The target is the circadian clock protein KaiB.

Target sequence: MKQQDLNSEKKPKEKQKKSDKDKWILRLYVAGQTPKAVTAFDNLTKICEDQLKGKYAIEVIDLMKNPQLGAADQIFALPTLVRKLPVPVRKIIGDLSNTERVLIGLDLRPAE

Starting binder: GIEIELEVADDGVDLEEQRRFYLENRRRLPISDEPIRVRVHARREETARRIRAGILRIIEEVRRAN

This is the structural model for those sequences.
């Protein structure tokens, strides 16, 4: 049957993806599966679920496994959270336990 | 040059642990030769100053060792 072919290509993107073109792209760089890394990921996940539910993606990058990947984002401390999108790029270091500082660093709360 | 702007979300950043990690892995973690300027924001100014200095020290030590 050819009805789907008649869509000519706009391969039927999940509507969520099209309506979520402003999705936040976040990378969390860690040095192995340490308690600090686990804490940072848990804290980040909680913040994103509270502030960005349905509108974010987190990629965890372990520099013990792939050290070269840290050069692209110029990582000089671990853990480091990098917001790639939306621009501008933001970097927040630590285990992300201070929620207010993370929100400020992600431009989700005004700085004082 | 390269500008790095960081927010510190944990006053307990362990700079000696960071230093050892980057020195031990210095050949696998290349640092650019371009001038690097670091700006750090933190809840306390003394924390921001300490972290900035520690990061710059790590960069210098890795470059010197390579």
């Amino acid at each position: 049957m050819k009805q789907q072919d008649l869509n000519s290509e706009k391969k039927p993107k999940e509507k969520q993806k099209k309506s979520d073109k402003d999705k936040w792209i976040l990378r969390l760089y860690v040095a192995g599966q340490t308690p600090k890394a686990v804490t940072a990921f848990d804290n980040l996940t909680k913040i994103c679920e509270d502030q960005l539910k349905g509108k974010y993606a987190i990629e965890v990058i372990d520099l013990m496994k792939n050290p070269q990947l840290g050069a692209a984002d110029q990582i000089f401390a671990l853990p480091t959270l990098v917001r790639k999108l939306p621009v501008p790029v933001r970097k927040i270091i630590g285990d992300l336990s201070n929620t207010e500082r993370v929100l400020i660093g992600l431009d989700l709360r005004p700085a004082e | 040059g390269i500008e790095i702007e960081l927010e510190v979300a944990d006053d307990g950043v362990d700079l000696e642990e960071q230093r050892r990690f980057y020195l031990e892995n210095r050949r696998r973690l290349p640092i650019s030769d371009e001038p690097i300027r670091v700006r750090v924001h933190a809840r306390r100014e003394e924390t921001a100053r300490r972290i900035r200095a520690g990061i710059l020290r790590i960069i210098e030590e890795v470059r010197r060792a390579n």

Every structure and binding verdict here comes from prediction, and none has been measured.

Round 1. Is the Q18M/R28P/A42V variant predicted to bind more strongly than the starting design?

Result: No, far more weakly. Gln18, in the binder's first helix, lies against the target's Ala77 and Leu78 and hydrogen-bonds to the Leu78 backbone, which methionine's side chain cannot do. In the binder's loops, Arg28 rests on target Pro67 and Ala42 grazes target Arg101. The variant has no reliable pose, and any of the mutations could be responsible.

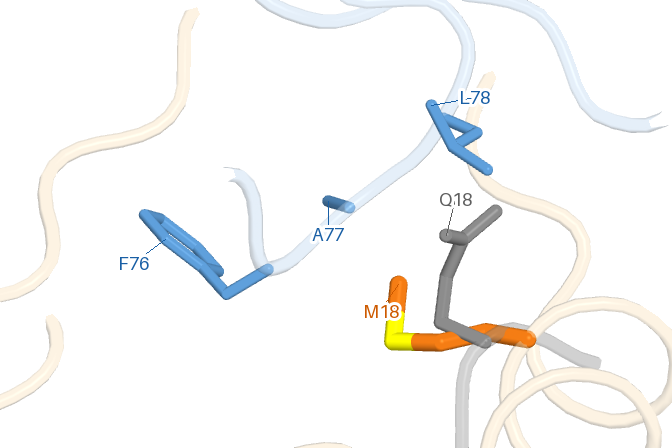
Q18M beside target Phe76, Ala77 and Leu78, with the old side chain gray, the new one orange and target residues blue. Dashes in these pictures mark polar contacts in a single prediction; the text follows the consensus of the predictions, so the two can differ.

Round 2. Is V13G/Q18N something I'd regret ordering?

Result: No, predicted binding improves. Asn18 keeps glutamine's packing and hydrogen bond with a shorter amide, while Gly13 gives up a faint loop contact with target Gly94. Binder Tyr22 loses a hydrogen bond, but Leu6 now reaches target Ile93, and Ala9 reaches target Arg101 and Val102, perhaps reflecting a snugger fit. This becomes the running best.

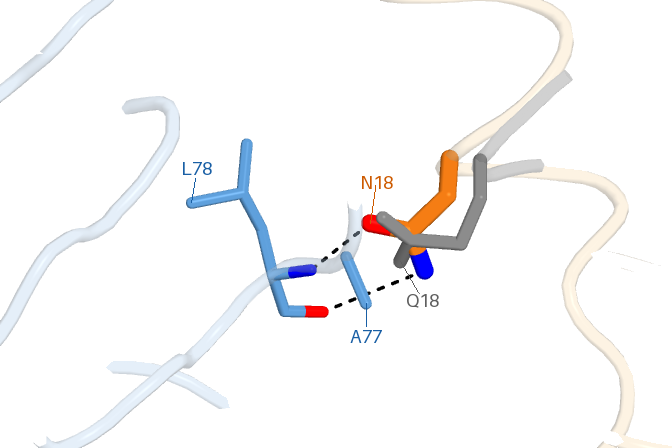
Q18N with target Ala77 and Leu78.

Round 3. Would R28K/L29F help or hurt the interaction?

Result: Hurt, according to the prediction. Both loop positions stay on the target's Pro67, and Phe29 also reaches its Leu63. The contacts don't explain the decline.

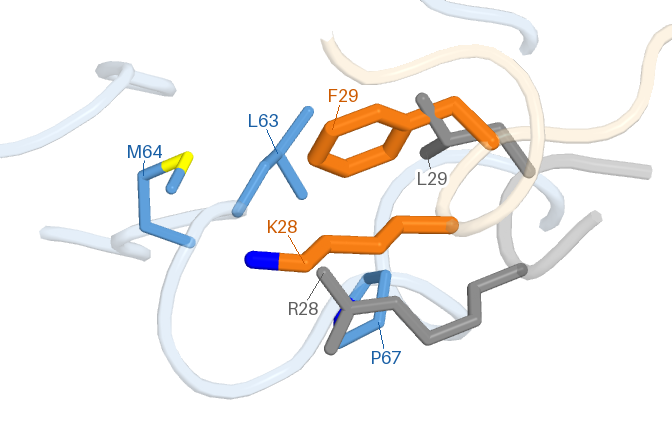
R28K and L29F near target Leu63, Met64 and Pro67.

Round 4. True or false: with F21R/R43A, the binder is expected to bind less well than the running best.

Result: True, much less well. Phe21, in the first helix, sits on a greasy patch formed by the target's Ala31, Leu63, Met64 and Leu78, whereas loop residue Arg43 only brushes target Asn98 and Arg101. No dependable pose emerges. Putting a charge on that patch is the likelier cause.

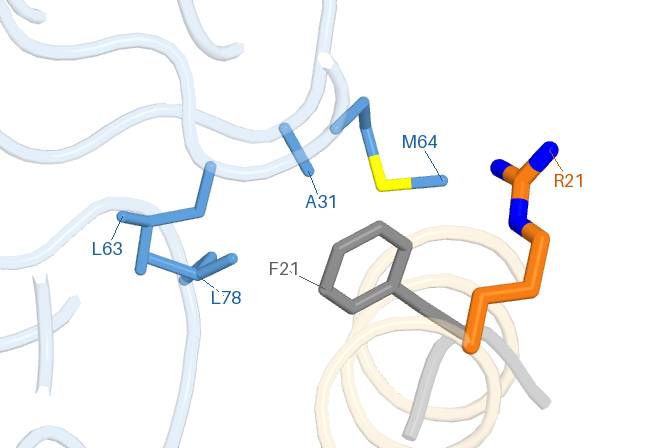
F21R among target Ala31, Leu63, Met64 and Leu78.

Round 5. Is E3S/Y22F a stronger predicted binder than the running best?

Result: No, about equivalent. Position 3, on the first strand, has no lasting target contact either way. In the first helix, Phe22 loses tyrosine's hydrogen bond to the target's Ile75 backbone but adds packing on Ile75 and Ala77, which may compensate. The running best stays.

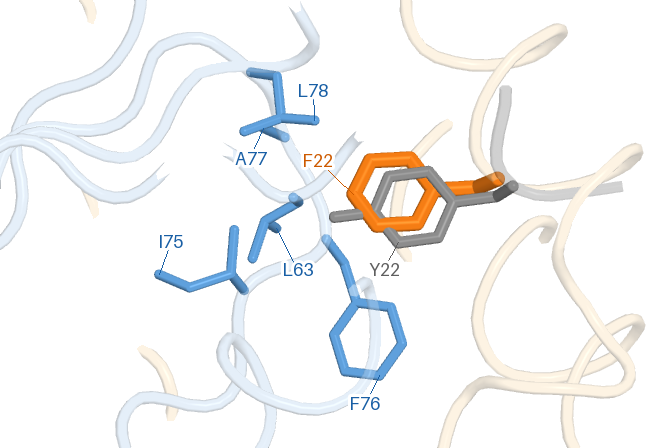
Y22F with target Leu63 and Ile75 through Leu78.

Round 6. Would I regret ordering I4L/F21Y?

Result: Probably, since predicted binding gets worse. On the first strand, Leu4 keeps isoleucine's contact with target Phe76 but loses Gln74. Tyr21 loses target Leu63, and its hydroxyl may be unwelcome on such a nonpolar patch.

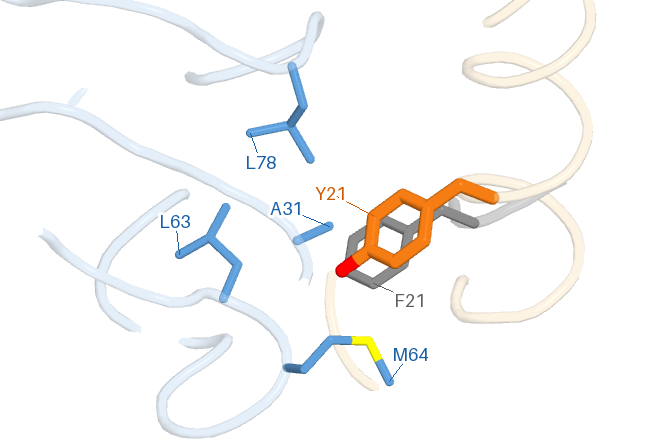
F21Y against target Ala31, Leu63, Met64 and Leu78.

Round 7. Does L6Y/E7L help or hurt?

Result: It is predicted to help. Tyr6 keeps leucine's packing on the target's Lys91 and Ile93 and adds hydrogen bonds to the backbone of its Gln74 and Phe76. Leu7 forfeits glutamate's salt bridge with target Arg101, yet still pairs backbone to backbone with target Lys91 and Ile93. Binder Ala9 also loses backbone hydrogen bonds. Tyrosine's new bonds plausibly outweigh these losses, and both mutations are carried forward.

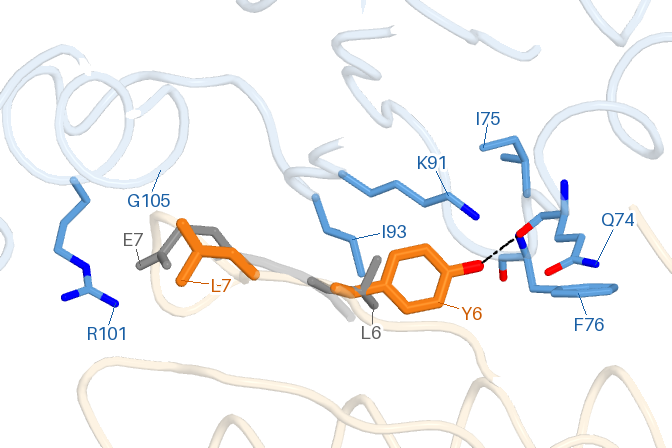
L6Y and E7L with target Gln74, Phe76, Lys91, Ile93 and Arg101.

Round 8. True or false: E5L/D10T weakens predicted binding.

Result: True, and by a lot. Strand position 5 only skims the target around Lys91, before and after. In the following loop, Thr10 removes a negative charge near target Asp95, which sounds helpful, but makes only glancing contacts. Meanwhile, binder Ile4 and Tyr6 lose packing and a hydrogen bond, respectively, with target Phe76, suggesting the strand sits less well.

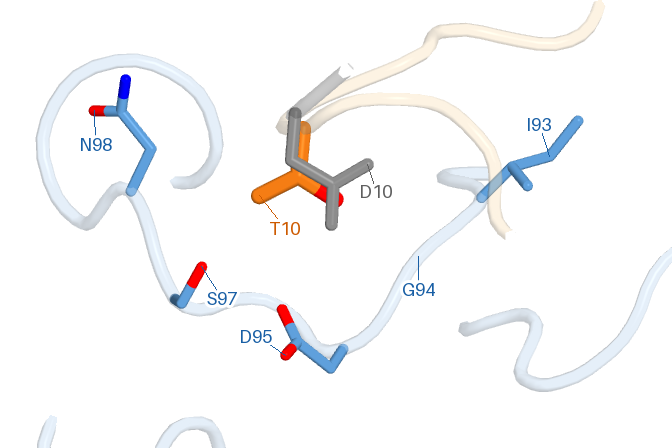
D10T near target Ile93, Gly94, Asp95, Ser97 and Asn98.

Round 9. Should E5D/L7Y bind more strongly than the running best?

Result: No, it is modelled as weaker. Asp5 remains peripheral. Tyr7 preserves the strand pairing and adds contact with target Arg90 and Gly105, but neighboring Val8 loses target Ile93. The larger ring may nudge the strand out of place.

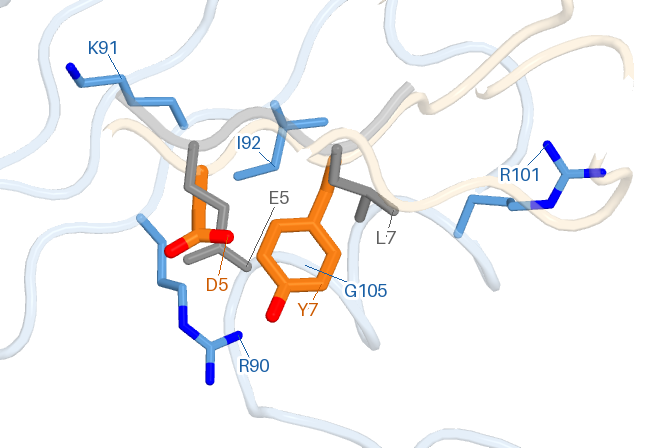
L7Y and E5D with target Arg90, Lys91, Ile92, Arg101 and Gly105.

Round 10. Is E5L/R28F an order I'd regret?

Result: Very likely, as computed binding falls sharply. In the running best, Arg28 hydrogen-bonds to the target's Lys65 backbone. Phe28 keeps target Pro67 and adds Gln68, but cannot make that bond. Leu5 again barely meets the target, though its presence in another steep drop makes it a suspect too.

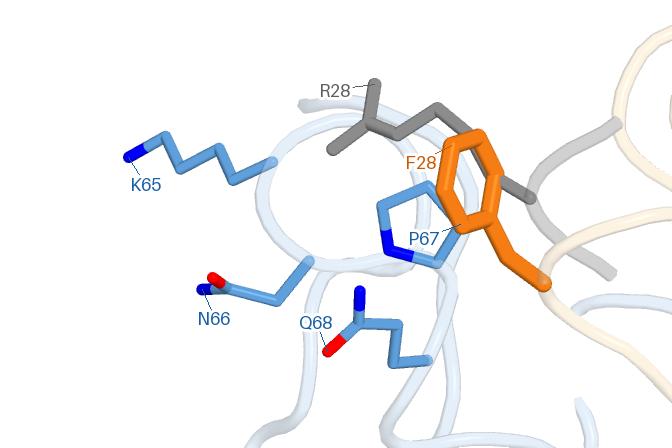
R28F alongside target Lys65 through Gln68.

Round 11. Would E5R/R28Q help or hurt?

Result: Hurt, in the prediction. Gln28 stays on target Pro67 but also loses the Lys65 bond, perhaps for lack of reach. Arg5 makes only slight contact and puts a positive charge near target Lys91, so either mutation could contribute.

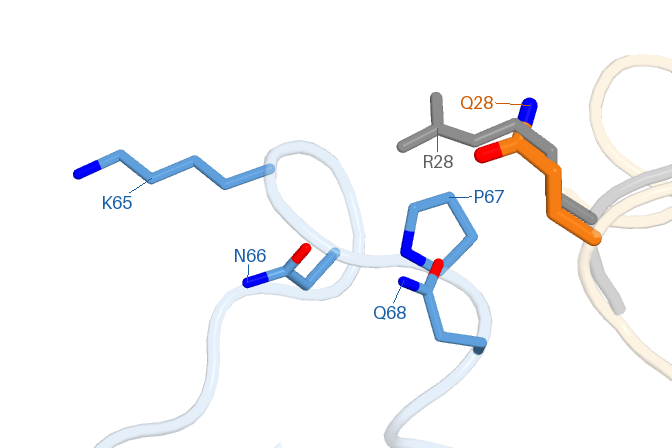
R28Q next to target Lys65 through Gln68.

Round 12. True or false: with E5R/A9D, the modelled binder no longer matches the running best.

Result: True, it falls far short. Arg5 is still marginal. Loop residue Asp9 trades alanine's packing on target Arg101 for new contacts, including hydrogen bonds to target Leu96, Ser97 and Asn98. However, it sits close to the target's Asp95, and repulsion or the cost of stripping water from its charge may outweigh those bonds.

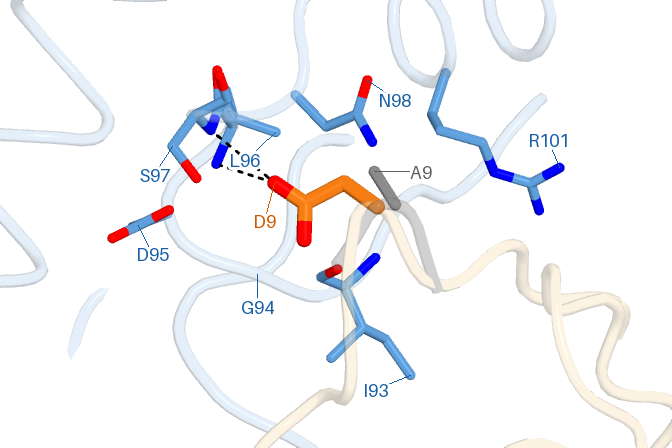
A9D with target Ile93 through Asn98 and Arg101.

Round 13. Is E3K/F21N predicted to be the stronger binder?

Result: No, it is far weaker. Glu3 hardly touches target Gln74, whereas Phe21 covers the target's hydrophobic patch around Met64 and Leu78. The variant cannot be placed with confidence, plausibly because a small polar asparagine leaves that patch uncovered.

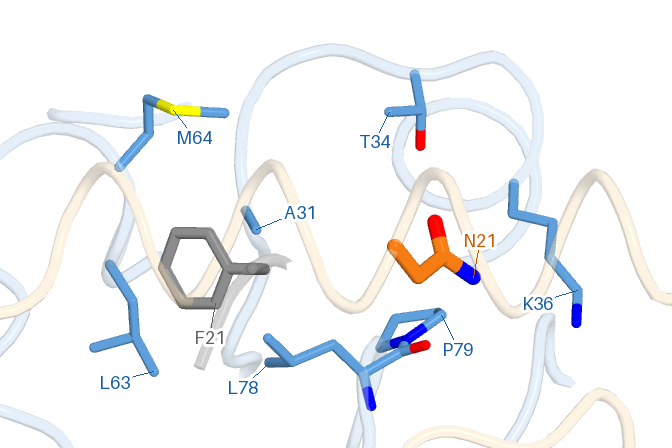
F21N, laid onto the earlier design's pose, near target Ala31, Leu63, Met64 and Leu78.

Round 14. Would I regret ordering Y6A/R28L?

Result: Probably, because predicted binding gets much worse. Ala6 still touches the target's Lys91 and Ile93 but loses tyrosine's hydrogen bonds, and binder Leu7 slips off target Ile92. Leu28 retains target Pro67 without the Lys65 bond. Both mutations remove links to the target's backbone, a likely reason for the drop.

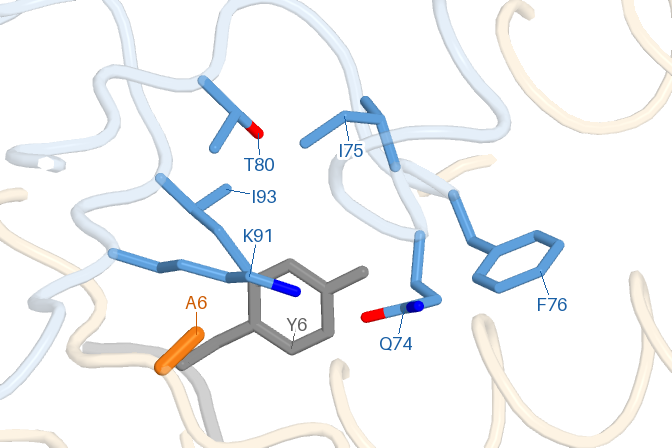
Y6A with target Gln74, Phe76, Lys91 and Ile93.

Round 15. Does L7W/R28L/L29Y help or hurt the interaction?

Result: It is expected to hurt. Trp7 adds contact with target Arg90 and Gly105, and Leu28 swaps the Lys65 bond for a contact with target Gln68. Tyr29 hydrogen-bonds to the target's Pro67 backbone and reaches its Gly70 and Ala71. But binder Ile4 and Tyr6 lose their hold on target Phe76, and Asn18 loses its hydrogen bond. As in round 9, a large ring at position 7 may disturb the fit.

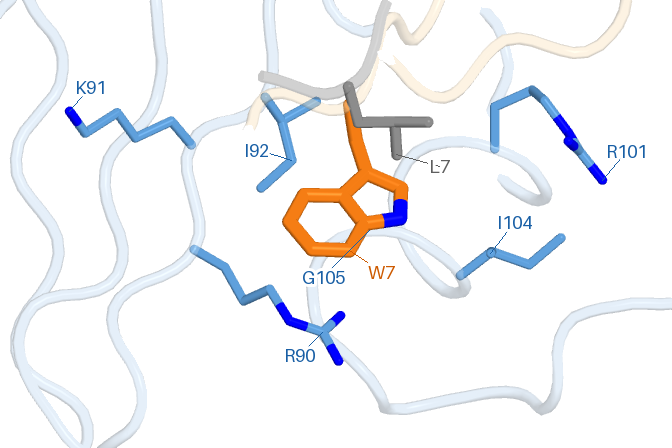
L7W near target Arg90, Ile92, Arg101 and Gly105.

Round 16. True or false: L29Y/A42S/E61L lowers predicted binding.

Result: False, it is predicted to bind better. Where Leu29 touched only the target's Pro67, Tyr29 also covers its Gly70, Ala71 and Phe76 and hydrogen-bonds to the backbone of Gly70 and Ile75. Binder Pro30 and Ile58 gain contacts too. Ser42 in a loop and Leu61 in the second helix have no steady target contact, so tyrosine is the likeliest contributor, though it isn't tested alone. All three join the running best.

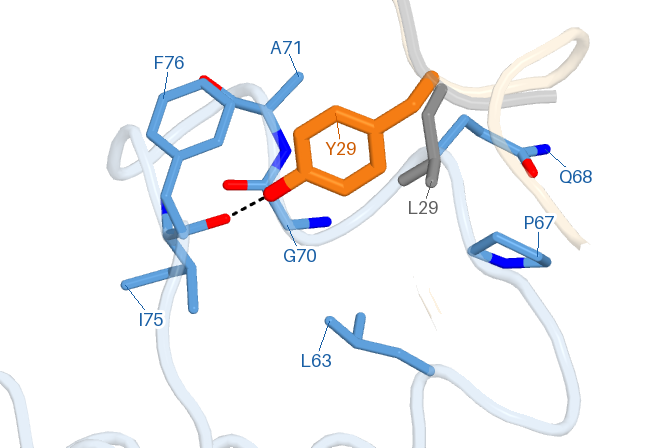
L29Y with target Pro67, Gly70, Ala71, Ile75 and Phe76.

Round 17. Is Y6R/Y22F/R28I a stronger binder than the running best?

Result: No, the prediction is far weaker. The mutations remove the hydrogen-bonding hydroxyls of Tyr6 and Tyr22 and alter the residue resting on target Pro67. No trustworthy pose results. Y22F appeared tolerable in round 5, so suspicion leans toward the others, particularly Arg6 beside the target's positive Lys91.

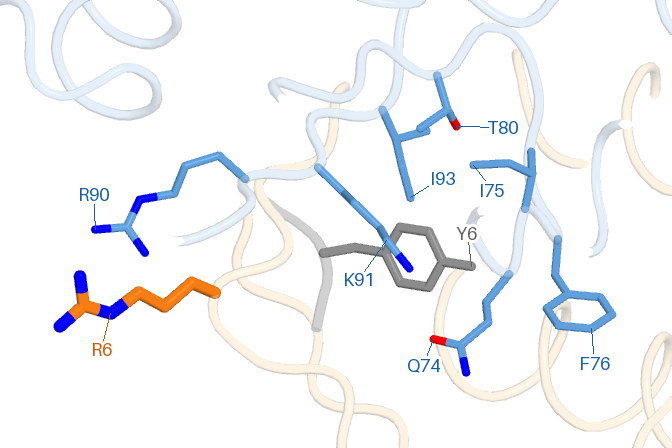
Y6R, laid onto the earlier design's pose, near target Gln74, Phe76, Lys91 and Ile93.

Round 18. Is Y29E/P30R something I'd regret ordering?

Result: Very likely, as predicted binding collapses. Tyr29's packing and hydrogen bonds vanish, along with Pro30's contacts with target Gln68 and Ala71. Neither charged replacement finds a steady partner, and the binder shifts position, suggesting that this loop helps anchor it.

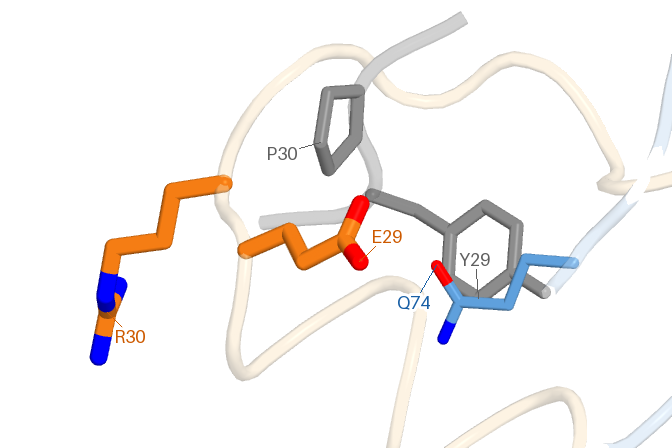
Y29E and P30R near target Gln74, with the old binder laid onto the new pose.

The best design overall comes from round 16 and carries L6Y/E7L/V13G/Q18N/L29Y/A42S/E61L. It has a confidently modelled interface and is predicted to bind far better than the start.

Final binder: GIEIEYLVADDGGDLEENRRFYLENRRRYPISDEPIRVRVHSRREETARRIRAGILRIIELVRRAN

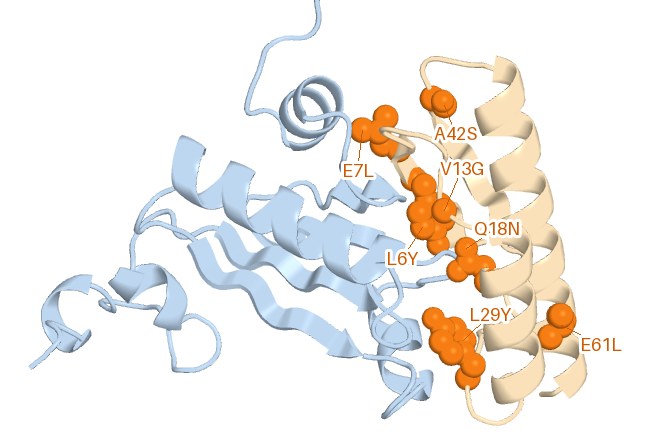
The final complex, with the target pale blue, the binder pale orange and side chains that differ from the start as orange spheres.

So what does KaiB want? Mutations always came in groups, so single-residue lessons are inferences. The predictions favor a binder strand paired with the target's Lys91 and Ile93, and hydrophobic cover for its Phe76 from binder Ile4, Ile31, Ile55, Ile58 and Ile59. They favor tyrosines at binder positions 6 and 29, which both pack and hydrogen-bond to the target's backbone, and phenylalanine at 21 on the patch around target Met64 and Leu78. Position 18 suits a short amide, 7 a moderate hydrophobe such as leucine, and 22 either tyrosine or phenylalanine.

The predictions disfavor polar or charged groups at binder position 21, charges at 29 and 30, large rings at 7, and aspartate at 9 beside the target's Asp95. Every variant replacing binder Glu5 or Arg28 also fares worse, so both are worth keeping, even though the contacts don't explain why Glu5 should matter.